# Designing an antibody Fv against a DUF370 domain-containing protein

The target is a DUF370 domain-containing protein from Clostridia, possibly a single domain of it: MFIHAGKNKNLRSASIVGIFDADSATVGKDTKKFLAGKQNEGKLITISDELPKAFVLCDDGKVYFTQLSVKTLTDRSENGI

The starting Fv, numbered sequentially along each of its heavy and light chains, is: VH: QVQLKESGPGLVAPSQSLSITCTVSGFFLGSRSINWVRQPPGKGLEWLGMISSSGKTYYNSALKSRLSISKDNSKSQVFLKMNSLHTDDTARYYCARALFFAPEYWGQGTTLTVSS VL: DIQMTQSPASLSASVGETVTITCRASGNSHGYVAWYQQKQGKSPQLLVYYADVAADGVPSRFSGSGSGTQYSLKINSLQPEDFGSYYCQHQNSRPRTFGGGTKLEIK

Modelled complex:
């Protein structure tokens, strides 16, 4: 039911809307502005101060930046914690 | 509206210690990270360190042995402390709030002169 | 630590010209690069973040680009108020180093 999203943060798998690459070469400008908006609303949570590799959108509208890759998070989502 | 303001002693003798206070308003300090940056006269910007929303600190490796960053969320204040001052520490000191880890809102800066 | 090598160190240009300032990162920055303008005696102002997103209120003549280790700031149709210093910065939780700066002087 939970996916470890880095450090001591676990997310309910049922609350996850999507897992996305955070690399600027992959992310379009509209998505970057959406993320900036989330930060200004207090809904962007940085799990680690390390370079984010992925972001996770949840059904409560929060976004989590994580140092874990999309592959790692997807593998955990498919296989459990 | 987001504001940051640095205050410090202005003039300090070499070998002494420095404390600069960054007072913030217009946002909750516990939800955002604060960076410290300095600029010697006529020179470029130098990142000193940061304190995260959760209170974790990171420092420029060249200066880490002399720097300490702390904060008091209830007072909306961030503190930069620096020991063993040299004349090379003469600079304008800024605090700034980041957007995507990029300092977006900057204080006006406060000048520190280290002179005998 | 990622170091930012910024060029040129100084640049003179006329009003109406287009100029480009570059930064090379010593390692892949994944687009976490910002650009700042600093006018003499003033605090730095954020122009571009996340490689290519203009900050609020920044004129459209400023644009950022790049990926990997190569990043650029372009100023189209240079205006008299654009003179000053420009800095790039690596934006992650590693030491957040600045480029050495570019002094832009208007002829």
């Amino acid at each position: 039911m939970f996916i470890h999203a880095g450090k001591n943060k676990n997310l309910r798998s049922a609350s996850i809307v999507g897992i996305f690459d955070a690399d600027s070469a992959t992310v379009g400008k509209d998505t970057k502005k959406f993320l900036a908006g989330k930060q200004n609303e207090g809904k962007l949570i940085t799990i680690s101060d390390e370079l984010p590799k992925a972001f996770v959108l949840c059904d409560d509208g929060k976004v989590y930046f994580t140092q874990l890759s999309v592959k790692t998070l997807t593998d955990r989502s498919e296989n459990g914690i | 509206q987001v504001q940051l303001k640095e205050s410090g002693p202005g003039l300090v003798a070499p070998s002494q210690s420095l404390s600069i206070t960054c007072t913030v308003s217009g946002f909750f300090l516990g939800s955002r990270s604060i960076n410290w940056v300095r600029q010697p006269p006529g020179k470029g910007l130098e990142w000193l360190g940061m304190i995260s929303s959760s209170g974790k600190t990171y420092y420029n490796s060249a200066l880490k042995s002399r720097l300490s960053i702390s904060k008091d969320n209830s007072k909306s204040q961030v503190f930069l402390k620096m020991n063993s001052l040299h004349t090379d520490d003469t600079a304008r000191y800024y605090c700034a709030r980041a957007l995507f880890f990029a300092p977006e809102y900057w204080g006006q800066g406060t000048t520190l002169t280290v002179s005998s | 630590d990622i170091q930012m090598t910024q060029s040129p160190a100084s640049l003179s240009a006329s009003v109406g010209e287009t100029v480009t300032i570059t930064c090379r990162a010593s390692g892949n920055s994944h687009g976490y690069v910002a650009w700042y303008q600093q006018k003499q005696g003033k605090s730095p102002q954020l122009l571009v973040y996340y490689a290519d997103v203009a900050a609020d209120g920044v004129p459209s003549r400023f644009s950022g680009s790049g990926s990997g280790t190569q990043y650029s700031l372009k100023i189209n149709s240079l205006q008299p108020e654009d003179f000053g210093s420009y800095y790039c910065q690596h934006q992650n939780s590693r030491p957040r180093t600045f480029g050495g700066g570019t002094k832009l002087e208007i002829k």

All structures and effects on binding described here are computed, reflecting how a model judges each predicted interface, and none is measured.

## Light CDR-L2 and the target's lysines

The first mutant, light D52S, ranks far worse than the starting design. Light D52 lies against target K29 and forms a salt bridge with target K32. Serine is shorter and uncharged, and with it the model cannot place the antibody with confidence, which suggests that a negative charge beside these lysines helps fix the orientation. The starting design remains the parent sequence, the one on which the next change is made.

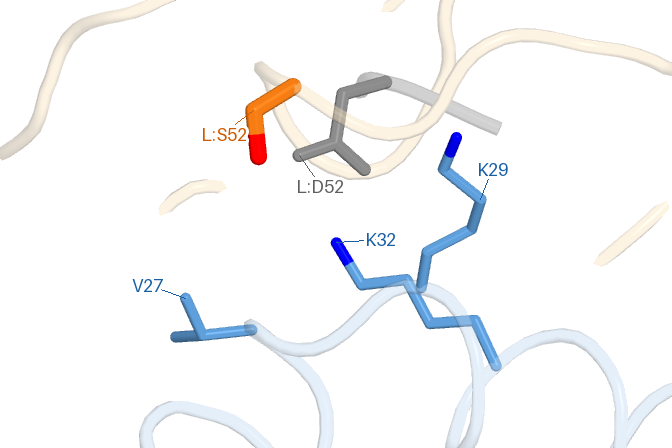
Light D52S with target V27, K29 and K32, showing the old side chain in gray, the new one in orange and the target's residues in blue. These views use one predicted model apiece and draw its polar contacts as dashes; the discussion ignores those that don't recur across predictions.

## The loops around target L51 and P52

Heavy F101Y combined with light H30R comes out ahead in the prediction. In CDR-H3, the aromatic ring at heavy 101 trades contact with target P52 for contact with target L51. In CDR-L1, light H30 hydrogen-bonds to target D23, touches target L51 and pairs backbones with target S24. The longer, positively charged arginine instead makes a salt bridge with target D23 and a hydrogen bond to the backbone of target P52.

Elsewhere, light R94 gains a salt bridge with target E50, while light Y32 loses target P52 and light Y50 loses target A22 and S24. Better charge pairing is a plausible source of the gain, although this mutant cannot separate the two changes. Both enter the parent sequence.

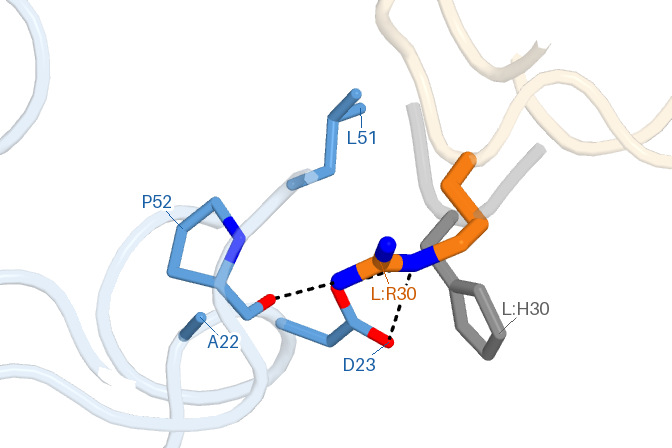
Light H30R with target A22, D23, L51 and P52.

Light N92A, in CDR-L3, also ranks better and is carried forward. The asparagine rests against target L51, whereas alanine only grazes it. Since less contact accompanies a better result, the benefit may come from removing a polar amide from beside a hydrophobic side chain.

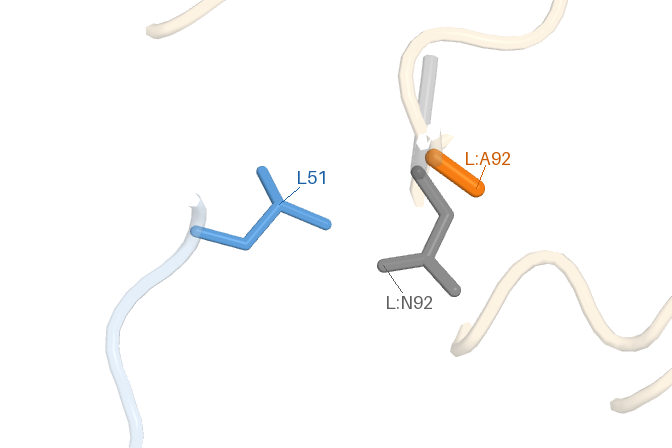
Light N92A with target L51.

## Heavy CDR-H3 and the helix bearing target A36

For heavy F100L, the predicted effect is positive. The phenylalanine contacts target L35, A36 and L44, and its backbone hydrogen-bonds to target Q39. Leucine keeps all of this except the contact with target L44. Meanwhile, heavy Y101 reaches target P52 and light V53 reaches target K29. A smaller side chain that is still hydrophobic may let its neighbors settle closer. Heavy L100 joins the parent sequence.

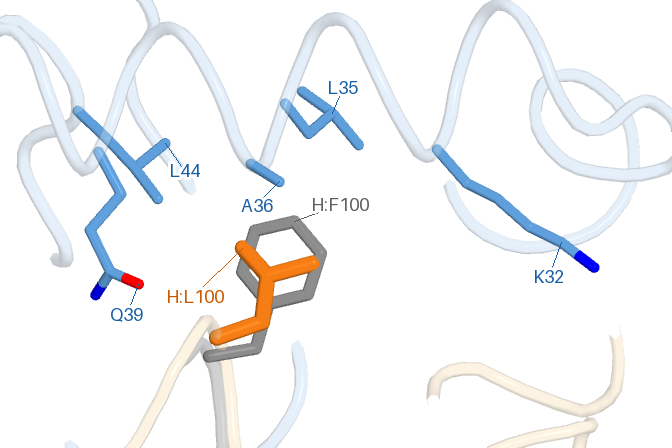
Heavy F100L with target K32, L35, A36, Q39 and L44.

Heavy R97F comes out far behind and is dropped. The arginine, at the base of CDR-H3, only brushes target N40, and phenylalanine makes no lasting contact. The larger difference is at heavy R32 in CDR-H1, which loses its hold on target Q39 and N40 and bonds to the backbone of target Q39 instead. New contacts from heavy L99 and light D52 do not compensate. Heavy R97 may therefore matter mainly by supporting the surrounding loops.

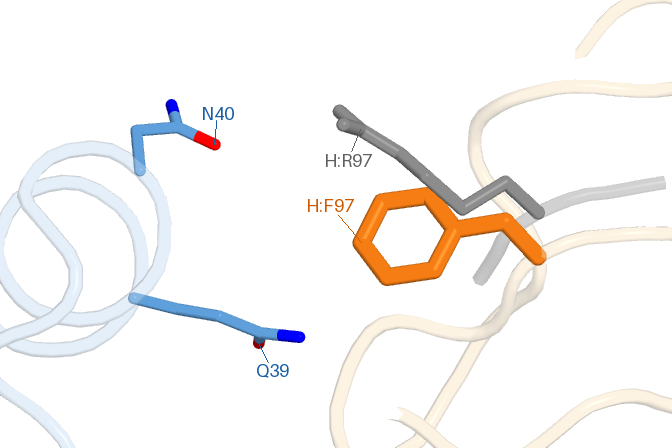
Heavy R97F with target Q39 and N40.

## Contacts with target D23 and D49

Heavy S52T together with light R30L is expected to reduce affinity. Heavy S52, in CDR-H2, hydrogen-bonds to target D49, and threonine fails to keep that bond despite having a hydroxyl of its own. Leucine at light 30 gives up the salt bridge with target D23 and the bond to the backbone of target P52, leaving a backbone pairing with target S24. Light Y50 also shifts from target T26 toward A22 and S24. Either change could be responsible, as each deprives an acidic residue of a partner, and neither is kept.

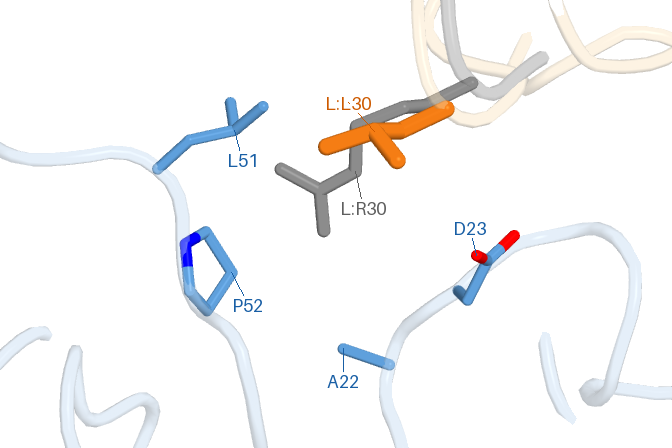
Light R30L with target A22, D23, L51 and P52.

## Support beneath the heavy loops

With heavy A98F, the antibody is far less likely to bind, by the model. This CDR-H3 alanine lies at the fringe of target Q39, and the phenylalanine finds no consistent partner on the target. The antibody moves to a different position: heavy L100 now meets target L51, and heavy R32 loses target Q39 and N40. The base of the loop probably has no room for a large ring, and the parent sequence keeps its alanine.

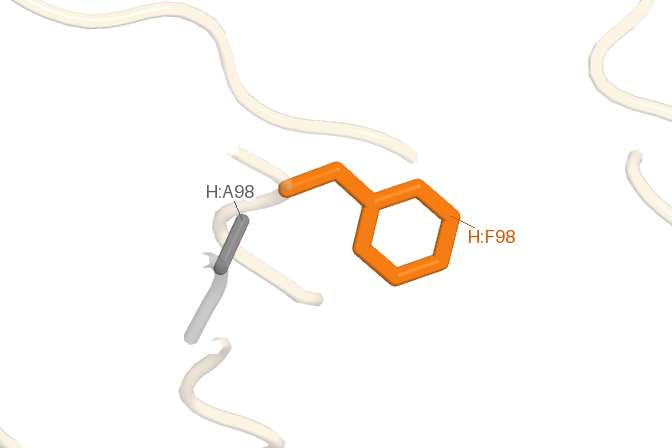
Heavy A98F, with no target residue close enough to be drawn.

Heavy I34V, in CDR-H1, leaves the ranking essentially unchanged. Neither side chain engages the target, and shortening a hydrophobic residue by one carbon appears to be tolerated here. The change is not adopted.

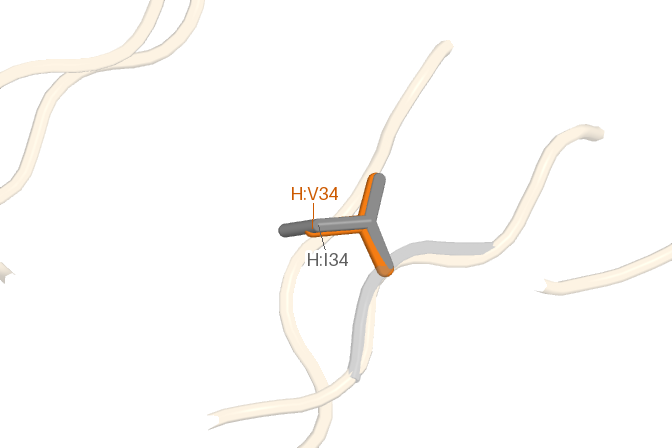
Heavy I34V, with no target residue close enough to be drawn.

## The light chain's binding surface

Light Y50N paired with light A92Y comes out about level with the parent sequence. Light Y50, in CDR-L2, lies against target T26 and hydrogen-bonds to it. Asparagine loses those interactions but preserves both the side-chain contact and the backbone hydrogen bond with target K32. Tyrosine at light 92 makes fuller contact with target L51 than alanine does, so small size is evidently not essential there. A loss and a gain may cancel, or both may be minor. Neither change is retained.

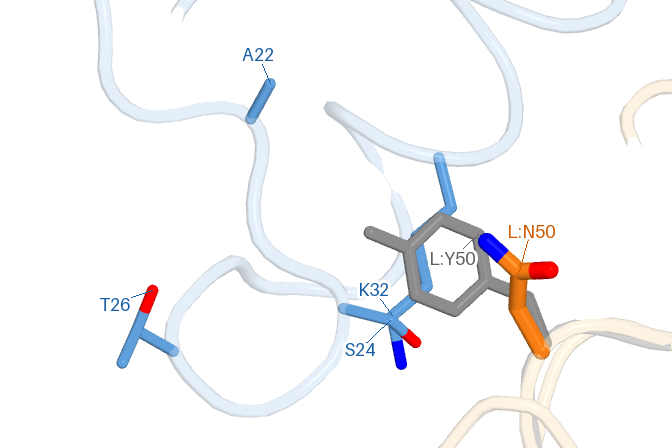
Light Y50N with target A22, S24, T26 and K32.

The mutant carrying heavy S52D and light D52W ranks far worse. Aspartate at heavy 52 loses the hydrogen bond to target D49 and puts one negative charge near another, and heavy Y58 loses its bond to target D49 too. Tryptophan at light 52 spreads across target V27, G28, K29 and K32 but cannot form the salt bridge. The blame cannot be divided, though the result agrees with light D52S in suggesting that the charge at light 52 matters. Both changes are discarded.

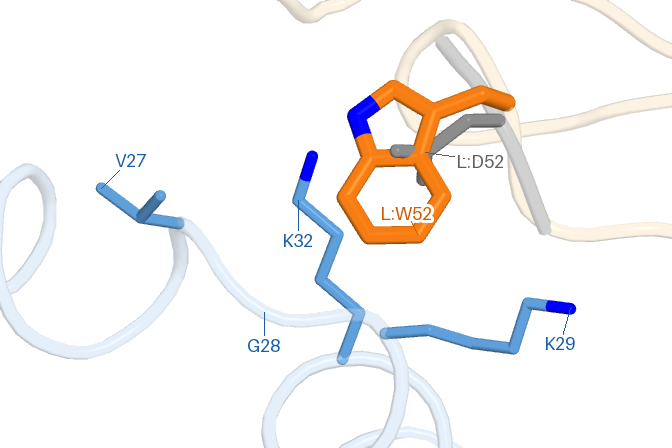
Light D52W with target V27, G28, K29 and K32.

The predicted effect of light Y49K is strongly negative. This framework tyrosine covers target A36, and with lysine in its place the model finds no reliable arrangement for the complex. The change removes a broad ring from a small hydrophobic patch and brings positive charge toward a helix already rich in lysine, either of which could explain the result. Light Y49 stays.

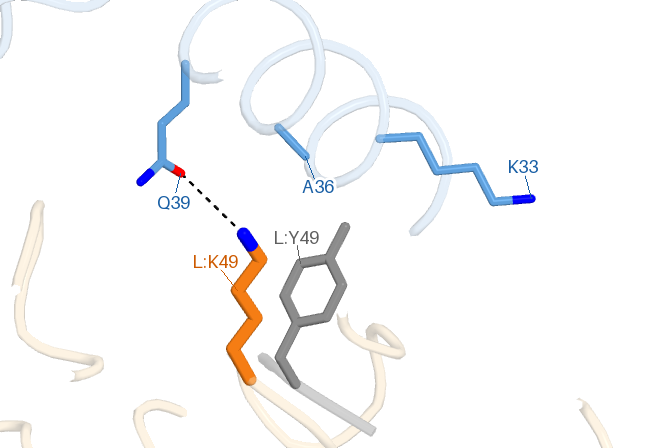
Light Y49K with target K33, A36 and Q39.

## Around the target loop from D49 to P52

Light R96H, in CDR-L3, ranks about the same as the parent sequence and is not taken up. The arginine makes only glancing contact with target D49, and histidine has no persistent contact. Opposite charges that sit near each other without forming a salt bridge may contribute little.

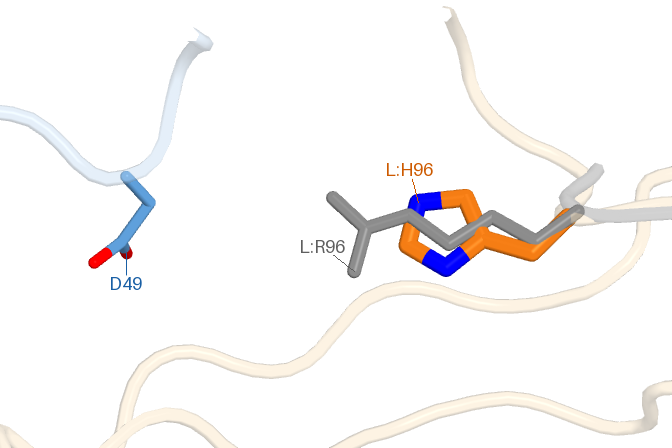
Light R96H with target D49.

Heavy Y101F makes no appreciable difference to the prediction. Both rings lie against target L51, P52 and F65, so the hydroxyl seems dispensable. This points to light H30R as the likelier source of the earlier joint gain, although the surrounding sequence has since changed. The parent sequence keeps the tyrosine.

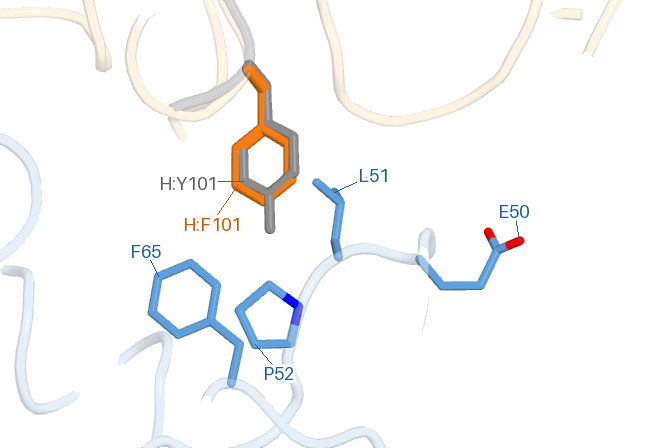
Heavy Y101F with target E50, L51, P52 and F65.

Heavy K56S with light A55L comes out neither ahead nor behind. In CDR-H2, serine forms a hydrogen bond to target D49, which the lysine scarcely reaches. Light 55, in CDR-L2, stays clear of the target as either alanine or leucine. Target D49 already has heavy S52 and Y58 as partners, so another may add little. The parent sequence is unchanged.

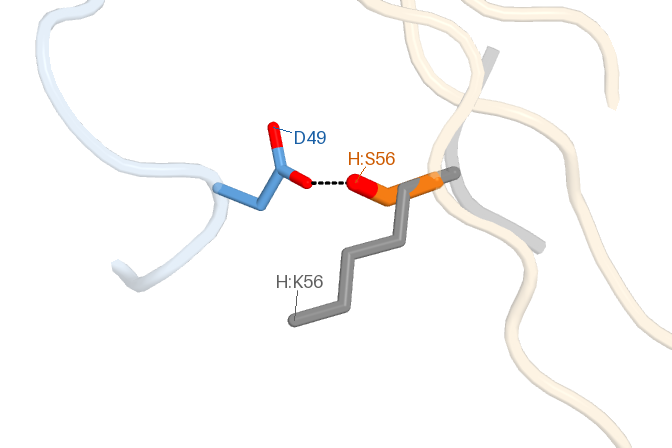
Heavy K56S with target D49.

Heavy Y101E is less likely to bind, by the model, and is set aside. Glutamate keeps contact with target L51 but loses P52 and F65. In addition, light R30 loses its bond to the backbone of target P52, and light Y50 loses target T26. Since tyrosine and phenylalanine both serve here, this hydrophobic patch appears to prefer a ring to a charged group, particularly a negative one near target E50.

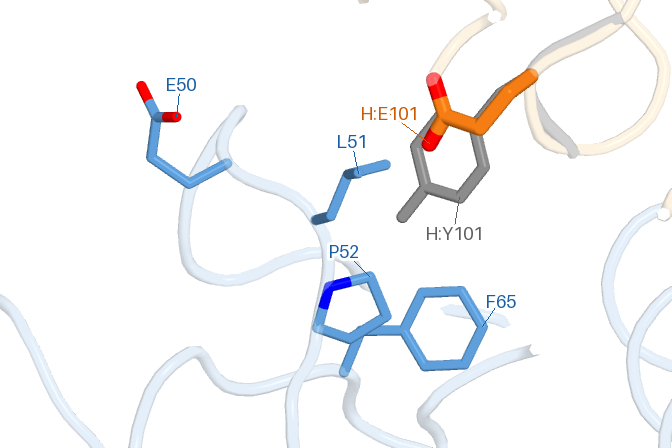
Heavy Y101E with target E50, L51, P52 and F65.

Light Q91D plus light A92V comes out behind in the prediction. Light 91 only skims target L51 as either glutamine or aspartate, while valine at light 92 makes closer contact with it than alanine. The contacts do not explain the decline. An acid near this hydrophobic residue and the acidic target D49 and E50 may be unfavorable, but the valine cannot be ruled out. Neither change goes forward.

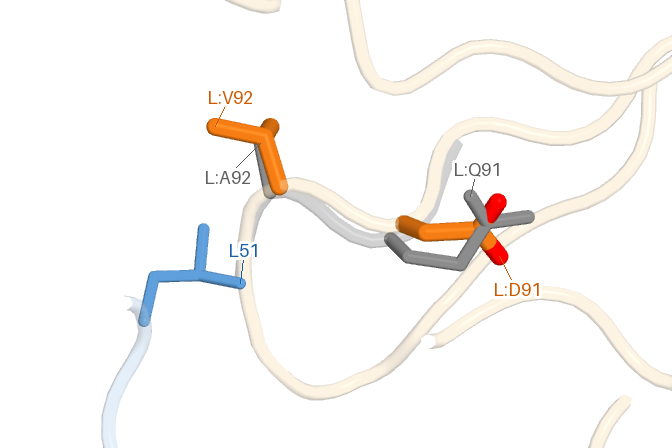
Light Q91D and A92V with target L51.

Heavy L99R together with light R94H ranks worse and is not kept. Arginine at heavy 99, in CDR-H3, still meets target A36, but places a charge where leucine offers a hydrophobic surface. Histidine at light 94, in CDR-L3, loses the salt bridge with target E50. Other interactions disappear as well, including the hydrogen bonds from heavy R32 to target N40 and from heavy Y58 to target D49, although heavy S54 gains one to target D49. Either change may contribute.

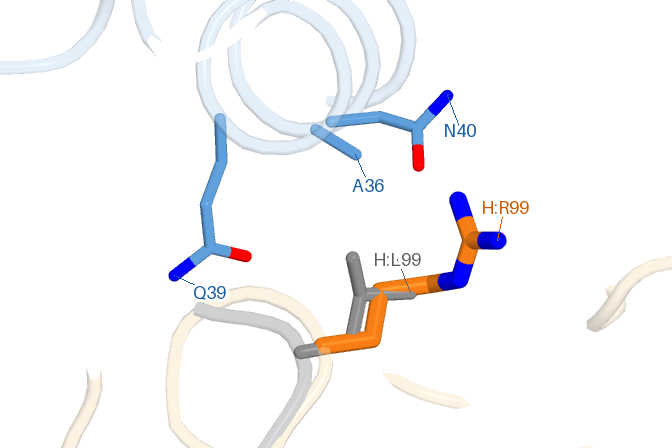
Heavy L99R with target A36, Q39 and N40.

## The resulting design

The best design carries heavy F100L and F101Y with light H30R and N92A. It ranks far better than the starting design, and the model is confident of its interface.

Its sequence is: VH: QVQLKESGPGLVAPSQSLSITCTVSGFFLGSRSINWVRQPPGKGLEWLGMISSSGKTYYNSALKSRLSISKDNSKSQVFLKMNSLHTDDTARYYCARALLYAPEYWGQGTTLTVSS VL: DIQMTQSPASLSASVGETVTITCRASGNSRGYVAWYQQKQGKSPQLLVYYADVAADGVPSRFSGSGSGTQYSLKINSLQPEDFGSYYCQHQASRPRTFGGGTKLEIK

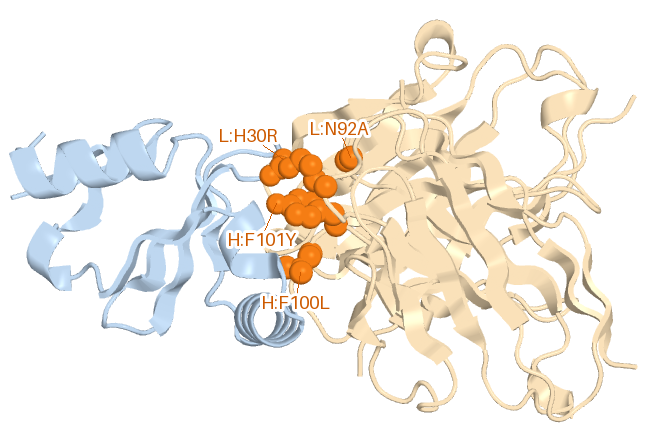
The whole final complex, with the target in pale blue, the binder in pale orange and the side chains that differ from the start as orange spheres.

## What this target wants from a binder

The predictions favor hydrophobic cover for two patches. Target L35 and A36 are served by leucines at heavy 99 and 100 and by the ring of light Y49. Target L51, P52 and F65 call for an aromatic residue at heavy 101, either tyrosine or phenylalanine, with light Y32 also covering target L51. At nearby light 92, alanine is preferred to asparagine.

Around these patches, the predictions favor matched charges and hydrogen bonds. An acid at light 52 faces target K29 and K32, flanked by light Y50 and V53, and arginines at light 30 and 94 pair with target D23 and E50. Heavy S52 and Y58 hydrogen-bond to target D49, and heavy R32 to target Q39 and N40.

The changes to avoid, according to the model, are removing the acid at light 52, putting lysine at light 49 or glutamate at heavy 101, and introducing a bulky ring at heavy 97 or 98. Those two heavy positions hardly meet the target, yet they appear to keep the residues that do in place.